The starting design was an 82-residue minibinder that laid its second and third helices against a helix-turn-helix protein from Idiomarinaceae. All structures and binding outcomes described here were predicted by computation, and none came from an experiment.

Target sequence, possibly one domain of a larger protein: MLVAEEFLSTLGKLIKHQRSLSMDQAEFAKRLGCGVNTVYRMEKGQPVNSLTLLSALELLGLLEHFTKVLDDQYARVANGPQRKRRKLDEDFSNDF

Starting binder sequence: SFSEETLREIYSLRAEIAAVLPERVSPSYAEAYSRELLQYLKARDAEEIRSLAEALADYVEEKGPEDEELQELARRLEEVVQ

Here is the predicted structure of the unmutated complex.
Amino acid sequence: MLVAEEFLSTLGKLIKHQRSLSMDQAEFAKRLGCGVNTVYRMEKGQPVNSLTLLSALELLGLLEHFTKVLDDQYARVANGPQRKRRKLDEDFSNDF
Amino acid sequence: SFSEETLREIYSLRAEIAAVLPERVSPSYAEAYSRELLQYLKARDAEEIRSLAEALADYVEEKGPEDEELQELARRLEEVVQ
């Protein structure tokens, strides 16, 4: 089983738990603009449209933490090693 | 995909479920479930039909065995959509 499938399974359980504290699946589906079957599949960890999934997390107040982690990881990529200088050294050798 | 006989059985089960489901779940959910099952039947979308059958079976399992009528309908639907 893929790590991604396991992640979706756990995420689906979290969504079901948090959703059930405040609304039933029909109300959740209505607010998301999707069908009750889509909500069911999502809560079972089955594939759904990604924007629908992220919207579900946002509606439940769960998206902010994921956004912080995402932003941190992107910042590391954007500010990480831009390219190797050289070693180049070859060339140089340039020890430098 | 489903045979025509299987589709007729699912249409019949949908009608039976629609008659009893509003007394077990919210009116909004009962209406949505029935409407969506009909939509998928018209589209011949076997995967979505099986997903709705599974959803009903899971609901009945979570509530326990006290609703014999809904339990039987859910079991019949899940068997037919295999």
């Amino acid at each position: 089983m893929l790590v991604a499938e396991e992640f979706l399974s756990t995420l689906g359980k979290l969504i079901k738990h948090q959703r059930s504290l405040s609304m039933d699946q029909a109300e959740f589906a209505k607010r998301l603009g999707c069908g009750v079957n889509t909500v069911y599949r999502m809560e079972k960890g089955q594939p759904v449209n990604s924007l629908t999934l992220l919207s579900a997390l946002e509606l439940l107040g769960l998206l902010e933490h994921f956004t912080k982690v995402l932003d941190d990881q992107y910042a590391r990529v954007a500010n990480g090693p831009q390219r190797k200088r050289r070693k180049l050294d070859e060339d140089f050798s340039n020890d430098f | 995909s489903f045979s025509e006989e299987t589709l007729r059985e699912i249409y019949s089960l949908r009608a039976e479920i629609a008659a009893v489901l509003p007394e077990r779940v919210s009116p909004s959910y009962a209406e949505a479930y029935s409407r969506e099952l009909l939509q998928y039947l018209k589209a011949r979308d076997a995967e979505e039909i099986r997903s709705l059958a599974e959803a009903l079976a899971d609901y009945v399992e979570e509530k326990g065995p006290e609703d014999e009528e809904l339990q039987e309908l859910a079991r019949r639907l899940e068997e037919v959509v295999q």

On the binder's second helix, Tyr29, Ala32 and Glu36 gathered around target Val36. On the third, Glu48, Ser51 and Leu52 met target Asn37, while Glu54, Ala55 and Asp58 lay against target Tyr40. Binder Glu48, Asp58 and Glu62 formed salt bridges with target Arg41, Lys44 and Lys16, respectively. The binder had its own Tyr40, which rested on target Asn37.

## Variant 1: positions 32 and 36

Mutating binder Ala32 to Leu and Glu36 to Tyr was predicted to make binding much weaker. Glu36 had hydrogen-bonded to the backbone of target Val36 and Asn37. A carboxylate suits exposed backbone amides, and a bulky phenol probably could not take its place. However, the variant had no reliable bound structure, and neither mutation was tested alone. The starting design remained the running best.

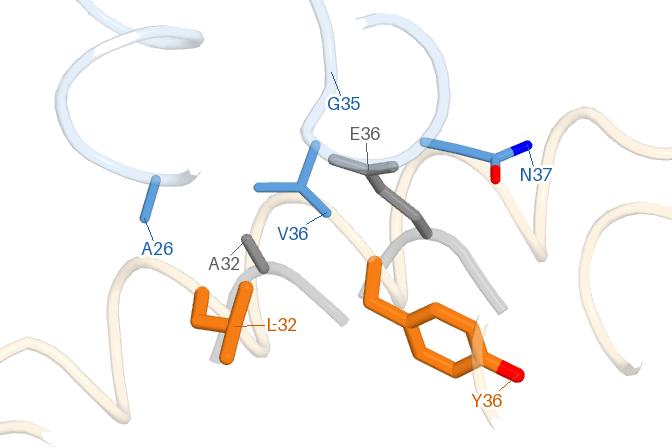
Glu36 to Tyr and Ala32 to Leu, overlaid on the earlier pose near target Ala26, Val36 and Asn37, with old side chains gray, new ones orange and target residues blue. Throughout, dashed lines are the polar contacts of just the one model drawn; the discussion ignores those that don't recur across predictions.

## Variant 2: positions 40, 54 and 58

Next came binder Tyr40 to Phe, Glu54 to Lys and Asp58 to Arg. Relative to the running best, predicted affinity was greatly lowered, and the set was discarded. Both acids had lain against target Tyr40, and Asp58 had paired with target Lys44. No dependable complex emerged, but reversing two charges near a lysine plausibly turned attraction into repulsion.

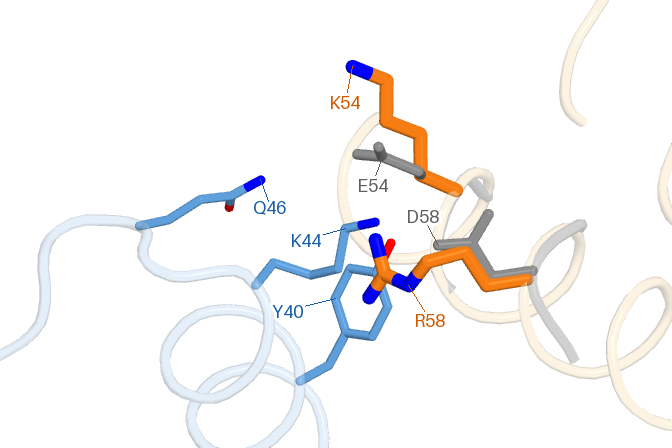
Asp58 to Arg and Glu54 to Lys, overlaid on the earlier pose near target Tyr40, Lys44 and Gln46.

## Variant 3: positions 28 and 32

With binder Ser28 to Glu and Ala32 to Leu, computed binding went up sharply, and both mutations were carried forward. Position 28 only grazed target Ala26 and Lys30, before and after. Leu32 kept alanine's contact with target Val36 and also reached Ala26 and Lys30, suggesting that it buried more nonpolar surface, although its effect was not isolated. Its presence here pointed to Glu36 to Tyr as the likelier problem in variant 1.

Among other shifts, binder Asp58 gained a salt bridge to target Lys16, and binder Glu54 took over its hydrogen bond to target Tyr40. Binder Ser26 lost its bond to target Asp24.

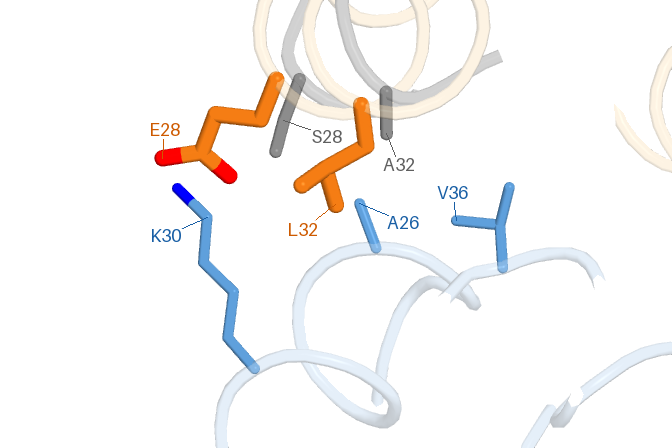
Ala32 to Leu and Ser28 to Glu beside target Ala26, Lys30 and Val36.

## Variant 4: position 33

For binder Tyr33 to Phe, the affinity prediction was an improvement over the running best, and the mutation was kept. Either ring merely brushed target Val36, so direct contacts did not explain the gain. Binder Leu52 acquired a backbone hydrogen bond to target Asn37, perhaps because removing the hydroxyl let the helices settle differently.

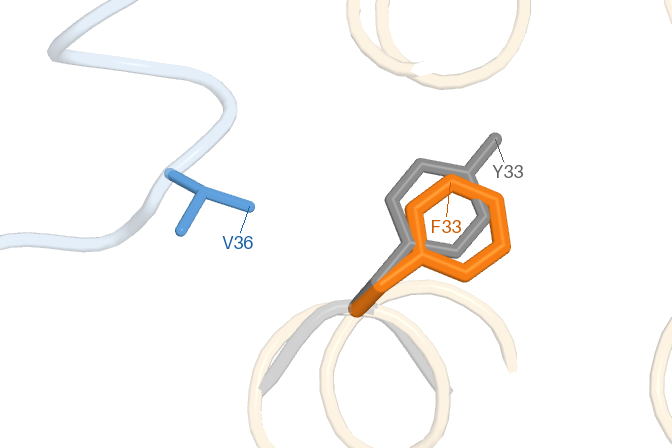
Tyr33 to Phe beside target Val36.

## Variant 5: positions 48, 63 and 64

According to the model, binder Glu48 to Gln, Lys63 to Arg and Gly64 to Ala probably enhanced recognition of the target, and all three joined the running best. Gln48 kept the hydrogen bond to target Asn37 but gave up the salt bridge to Arg41. Arg63 still touched target Asp24, without lysine's salt bridge, and binder Tyr59 lost its hold on that residue. These losses did not account for the improvement. Ala64, in a loop with no lasting target contact, may have restrained the backbone more than glycine had.

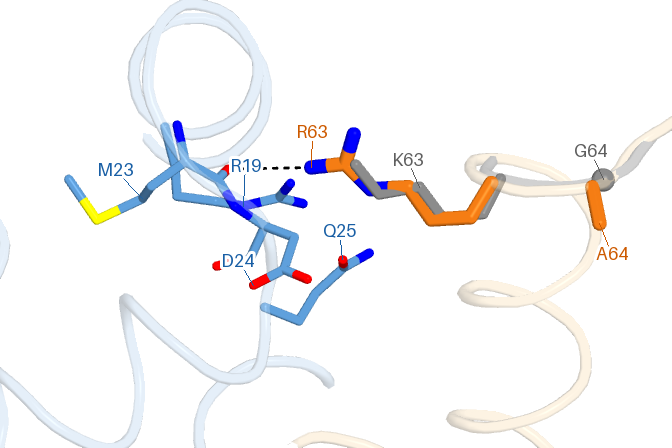
Lys63 to Arg and Gly64 to Ala, shown with target Arg19, Met23, Asp24 and Gln25.

## Variant 6: positions 32, 54 and 58

With Leu32 to Tyr, Glu54 to Phe and Asp58 to Pro in place, the binder was predicted to fall far short of the running best, and it could not be placed with confidence. Phenylalanine could not supply Glu54's hydrogen bond to target Tyr40, nor proline Asp58's salt bridge to target Lys16. Proline may also have distorted the third helix, and tyrosine may have crowded leucine's site. None was kept.

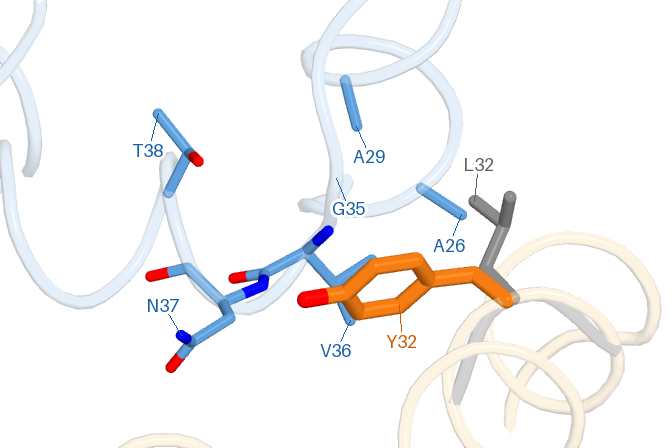
Leu32 to Tyr, overlaid on the earlier pose near target Ala26, Ala29, Gly35 and Val36.

## Variant 7: positions 51 and 62

Introducing Ser51 to Asn and Glu62 to Val into the binder made modelled binding much weaker, so both were dropped. Ser51 had hydrogen-bonded to target Asn37, whereas the longer asparagine leaned on target Arg41. Glu62 had formed salt bridges with target Lys16 and Arg19 and a hydrogen bond with Gln25, all of which valine lost. A restored salt bridge from binder Arg63 to target Asp24 evidently did not compensate.

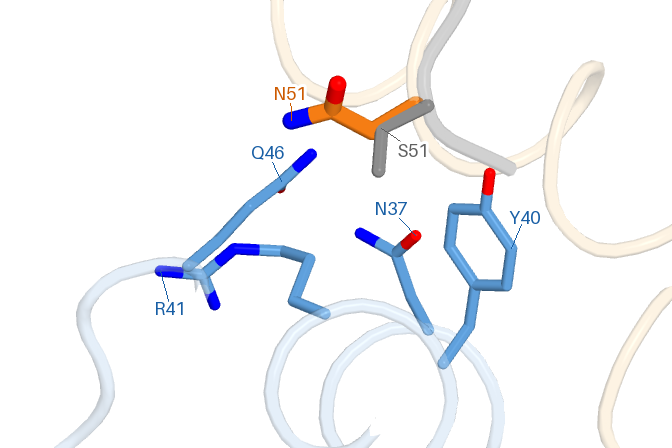
Ser51 to Asn beside target Asn37, Tyr40 and Arg41.

## Variant 8: positions 29, 55 and 63

This variant combined binder Tyr29 to Asp, Ala55 to Asn and Arg63 to Asn. Predicted affinity was lowered steeply, no trustworthy pose was found, and the running best stood. Tyr29 had spread across target Gln25, Ala26 and Val36, a surface that a short, charged aspartate would cover poorly. Asparagine may also have been too large at position 55, against target Tyr40, and too short at 63 to reach target Asp24.

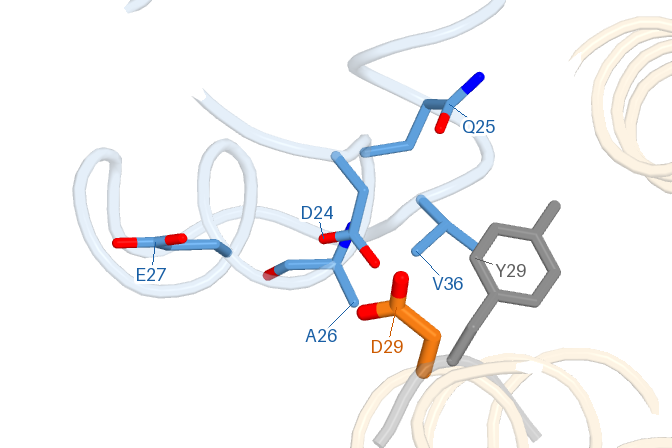
Tyr29 to Asp, overlaid on the earlier pose near target Gln25, Ala26 and Val36.

## Variant 9: position 36

When binder Glu36 was mutated to Pro, computed binding went far down, with no convincing complex. Proline could not reproduce glutamate's hydrogen bonds to the backbone of target Val36 and Asn37. Lacking an amide hydrogen, it probably disturbed the binder's second helix as well. Glu36 stayed.

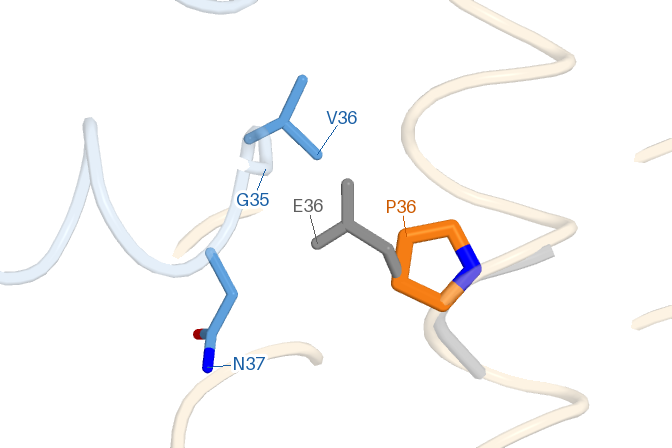
Glu36 to Pro, overlaid on the earlier pose near target Gly35, Val36 and Asn37.

## Variant 10: position 55

The affinity prediction for binder Ala55 to Ile was a large decline from the running best. Alanine's methyl group had sat directly against target Tyr40. The variant's placement was uncertain, but a branched side chain probably needed more room than this close approach allowed. Alanine was retained.

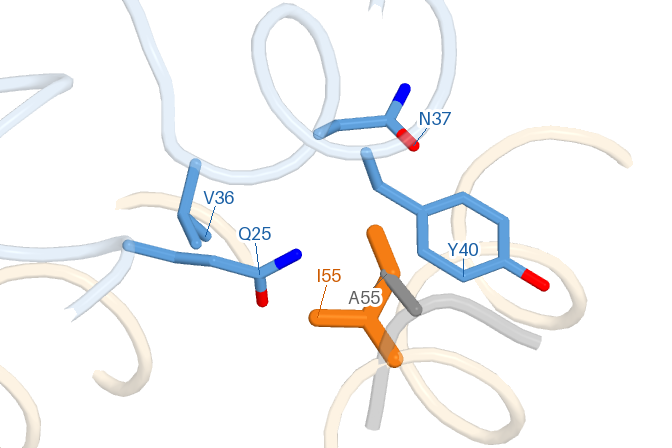
Ala55 to Ile, shown with target Gln25, Val36, Asn37 and Tyr40.

## Variant 11: positions 29, 36 and 51

In the model, binder Tyr29 to Asp, Glu36 to Pro and Ser51 to Asp probably impaired recognition severely, leaving no reliable pose. The first two replaced side chains that had covered target Val36, and the third put a charge where a small hydroxyl had bonded to target Asn37. Since Pro36 alone had been very damaging, this rejected variant revealed little about Asp51.

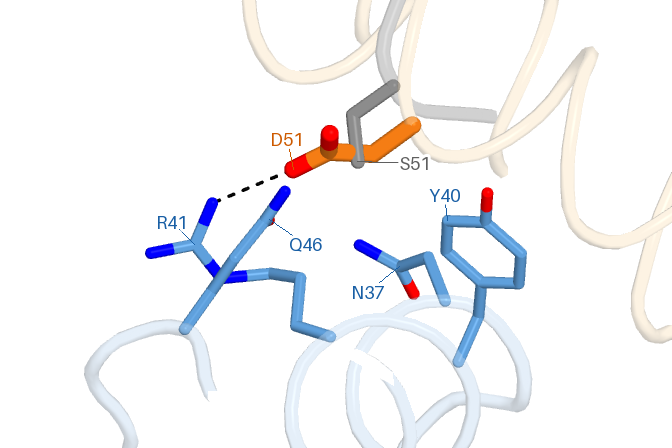
Ser51 to Asp, shown with target Asn37, Tyr40 and Arg41.

## Variant 12: position 55

Carrying Ala55 to Met, the binder greatly underperformed the running best in predicted binding. The flexible methionine touched target Val36 as well as Tyr40, but binder Tyr29 came away from target Gln25 and Ala26, and binder Tyr40 lost its hydrogen bond to target Asn37. As with isoleucine, extra bulk seemed to prevent a close fit, and the mutation was set aside.

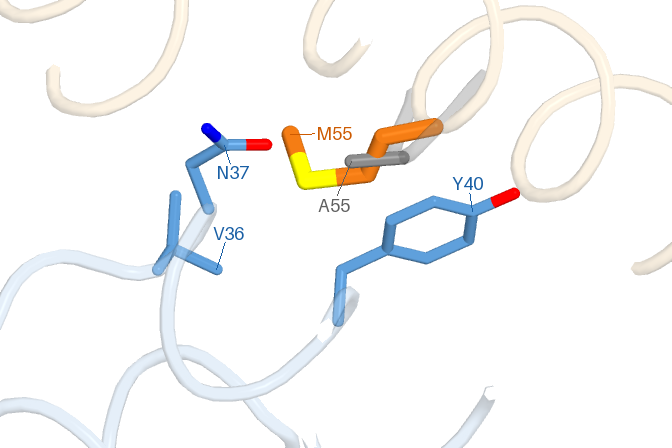
Ala55 to Met beside target Val36, Asn37 and Tyr40.

## Variant 13: positions 28, 32 and 63

Changing binder Glu28 to Leu, Leu32 to Phe and Arg63 to Leu was predicted to weaken binding greatly. Leu28 settled onto target Ala26 and Lys30, and Phe32 added contacts with target Ala29, Lys30 and Gly35. Yet Leu63 scarcely reached target Asp24, and binder Tyr29, Glu36 and Tyr40 lost their packing against target Gln25, Val36 and Asn37, respectively. The new nonpolar contacts may have displaced more useful ones. The running best was unchanged.

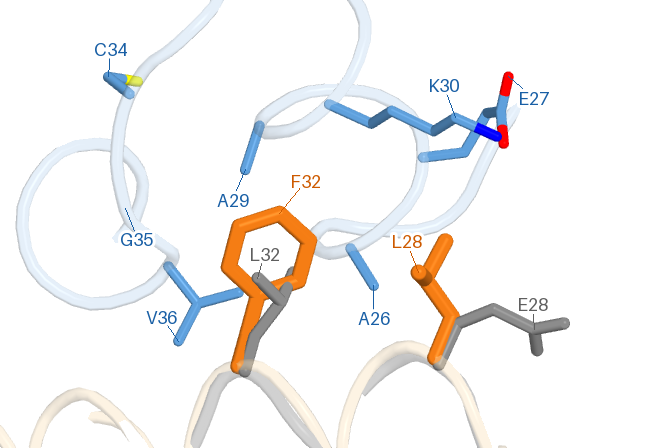
Leu32 to Phe and Glu28 to Leu beside target Ala26, Ala29, Lys30, Gly35 and Val36.

## Variant 14: positions 40 and 52

The next pair was binder Tyr40 to Ser and Leu52 to Gln. Expected affinity was lowered relative to the running best, and neither was adopted. Serine lost tyrosine's packing and hydrogen bond with target Asn37, while Gln52 kept touching that residue but lost the backbone hydrogen bond. Binder Gln48 also let go of it, so a thinner network around this asparagine was a likely cause.

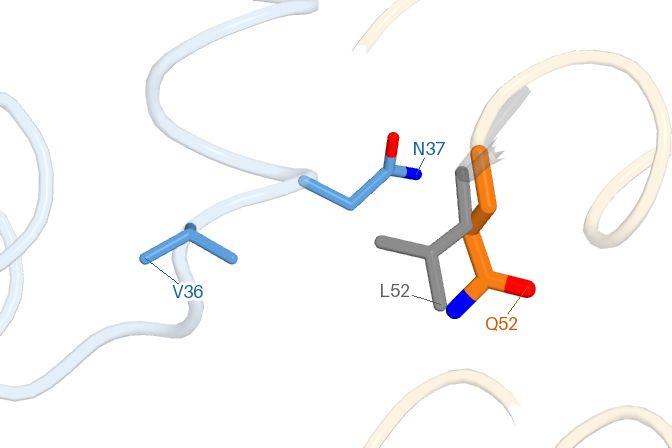
Leu52 to Gln beside target Val36 and Asn37.

## Variant 15: positions 32, 40 and 54

With binder Leu32 to Asp, Tyr40 to Leu and Glu54 to Asp, modelled binding fell heavily, and the variant, which had no well-defined pose, was discarded. Asp32 brought a charge to the site facing nonpolar target Ala26 and Val36. Leu40 had no hydroxyl for target Asn37, and the shorter Asp54 may have fallen short of target Tyr40. Any of these could have contributed.

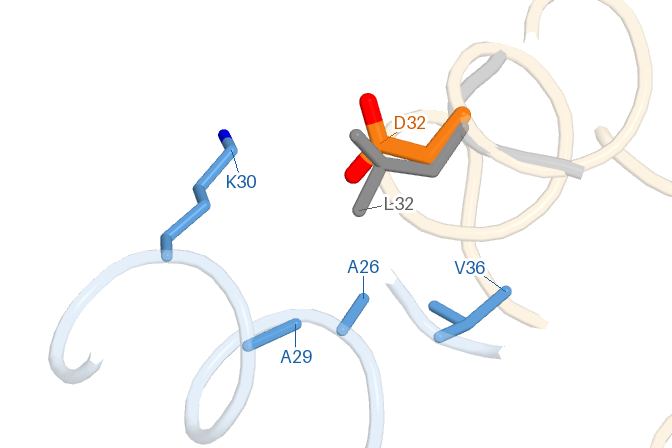
Leu32 to Asp, overlaid on the earlier pose near target Ala26, Ala29, Lys30 and Val36.

## Variant 16: position 62

Binder Glu62 to Leu registered a steep decline in computed affinity and gave no dependable complex. Leucine is close to glutamate in size and suits a helix, but it cannot pair with target Lys16 and Arg19 or hydrogen-bond to Gln25. Together with valine in variant 7, this suggested that the site needed the carboxylate, and Glu62 was kept.

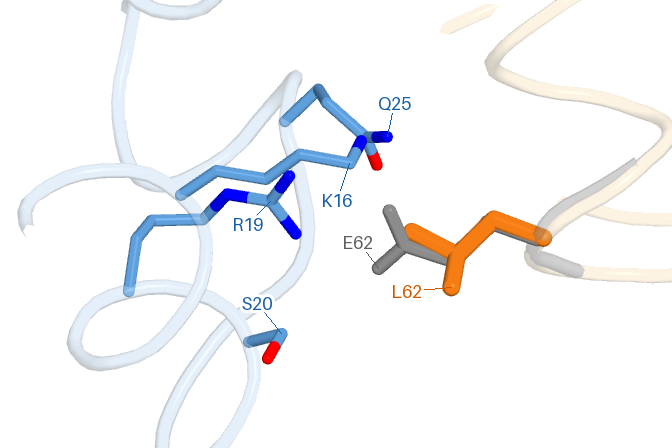
Glu62 to Leu, overlaid on the earlier pose near target Lys16, Arg19 and Gln25.

## Variant 17: positions 29 and 36

By the model's account, binder Tyr29 to His and Glu36 to Val probably impaired recognition greatly, and neither was carried forward. No secure pose emerged. Histidine offered a smaller, more polar ring to target Gln25, Ala26 and Val36, while valine's side chain could not hydrogen-bond to the target backbone. The two effects could not be separated.

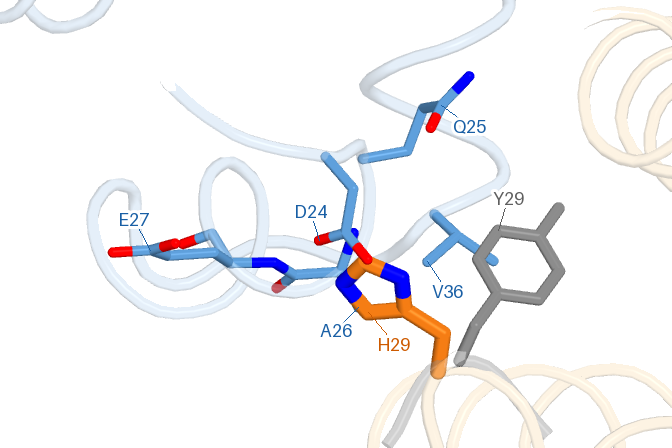
Tyr29 to His, overlaid on the earlier pose near target Gln25, Ala26 and Val36.

## The final design and the target's preferences

The best design overall was variant 5, whose predicted binding far exceeded that of the start. It carried Ser28 to Glu, Ala32 to Leu, Tyr33 to Phe, Glu48 to Gln, Lys63 to Arg and Gly64 to Ala.

Final binder sequence: SFSEETLREIYSLRAEIAAVLPERVSPEYAELFSRELLQYLKARDAEQIRSLAEALADYVEERAPEDEELQELARRLEEVVQ

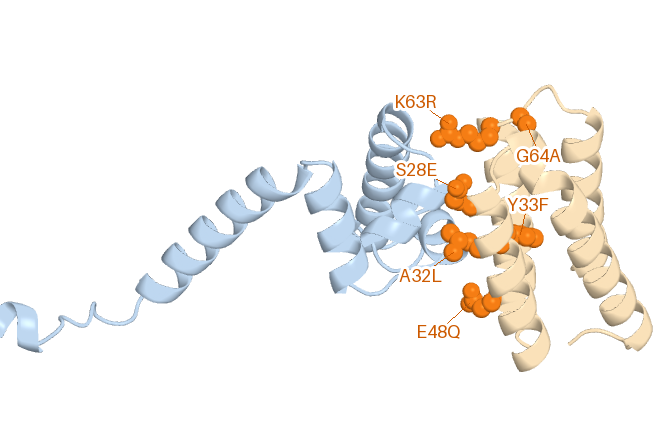
The whole final complex, with the target pale blue, the binder pale orange and side chains that differ from the start as orange spheres.

On the binder's second helix, the predictions favored a broad aromatic ring at 29 and a medium-sized nonpolar residue at 32 to cover target Ala26 and Val36. They also favored glutamate at 36 to bond with the target backbone, and phenylalanine over tyrosine at 33. Target Asn37 was best surrounded by hydrogen-bonding partners, supplied by binder Tyr40, Gln48, Ser51 and the backbone of Leu52. On the third helix, the preferred arrangement set a small Ala55 against target Tyr40, flanked by Glu54 and Asp58, with the acid at 62 pairing with target Lys16 and Arg19.

The evidence was most direct at binder positions 33, 36, 55 and 62, which were mutated singly. The other preferences were inferred from combined mutations. Overall, the predictions argued against proline in the interface helices, bulk at 55, loss of the acids at 36, 58 and 62, charge at 29 or 32, and larger side chains that gained contacts at the expense of their neighbors' fit.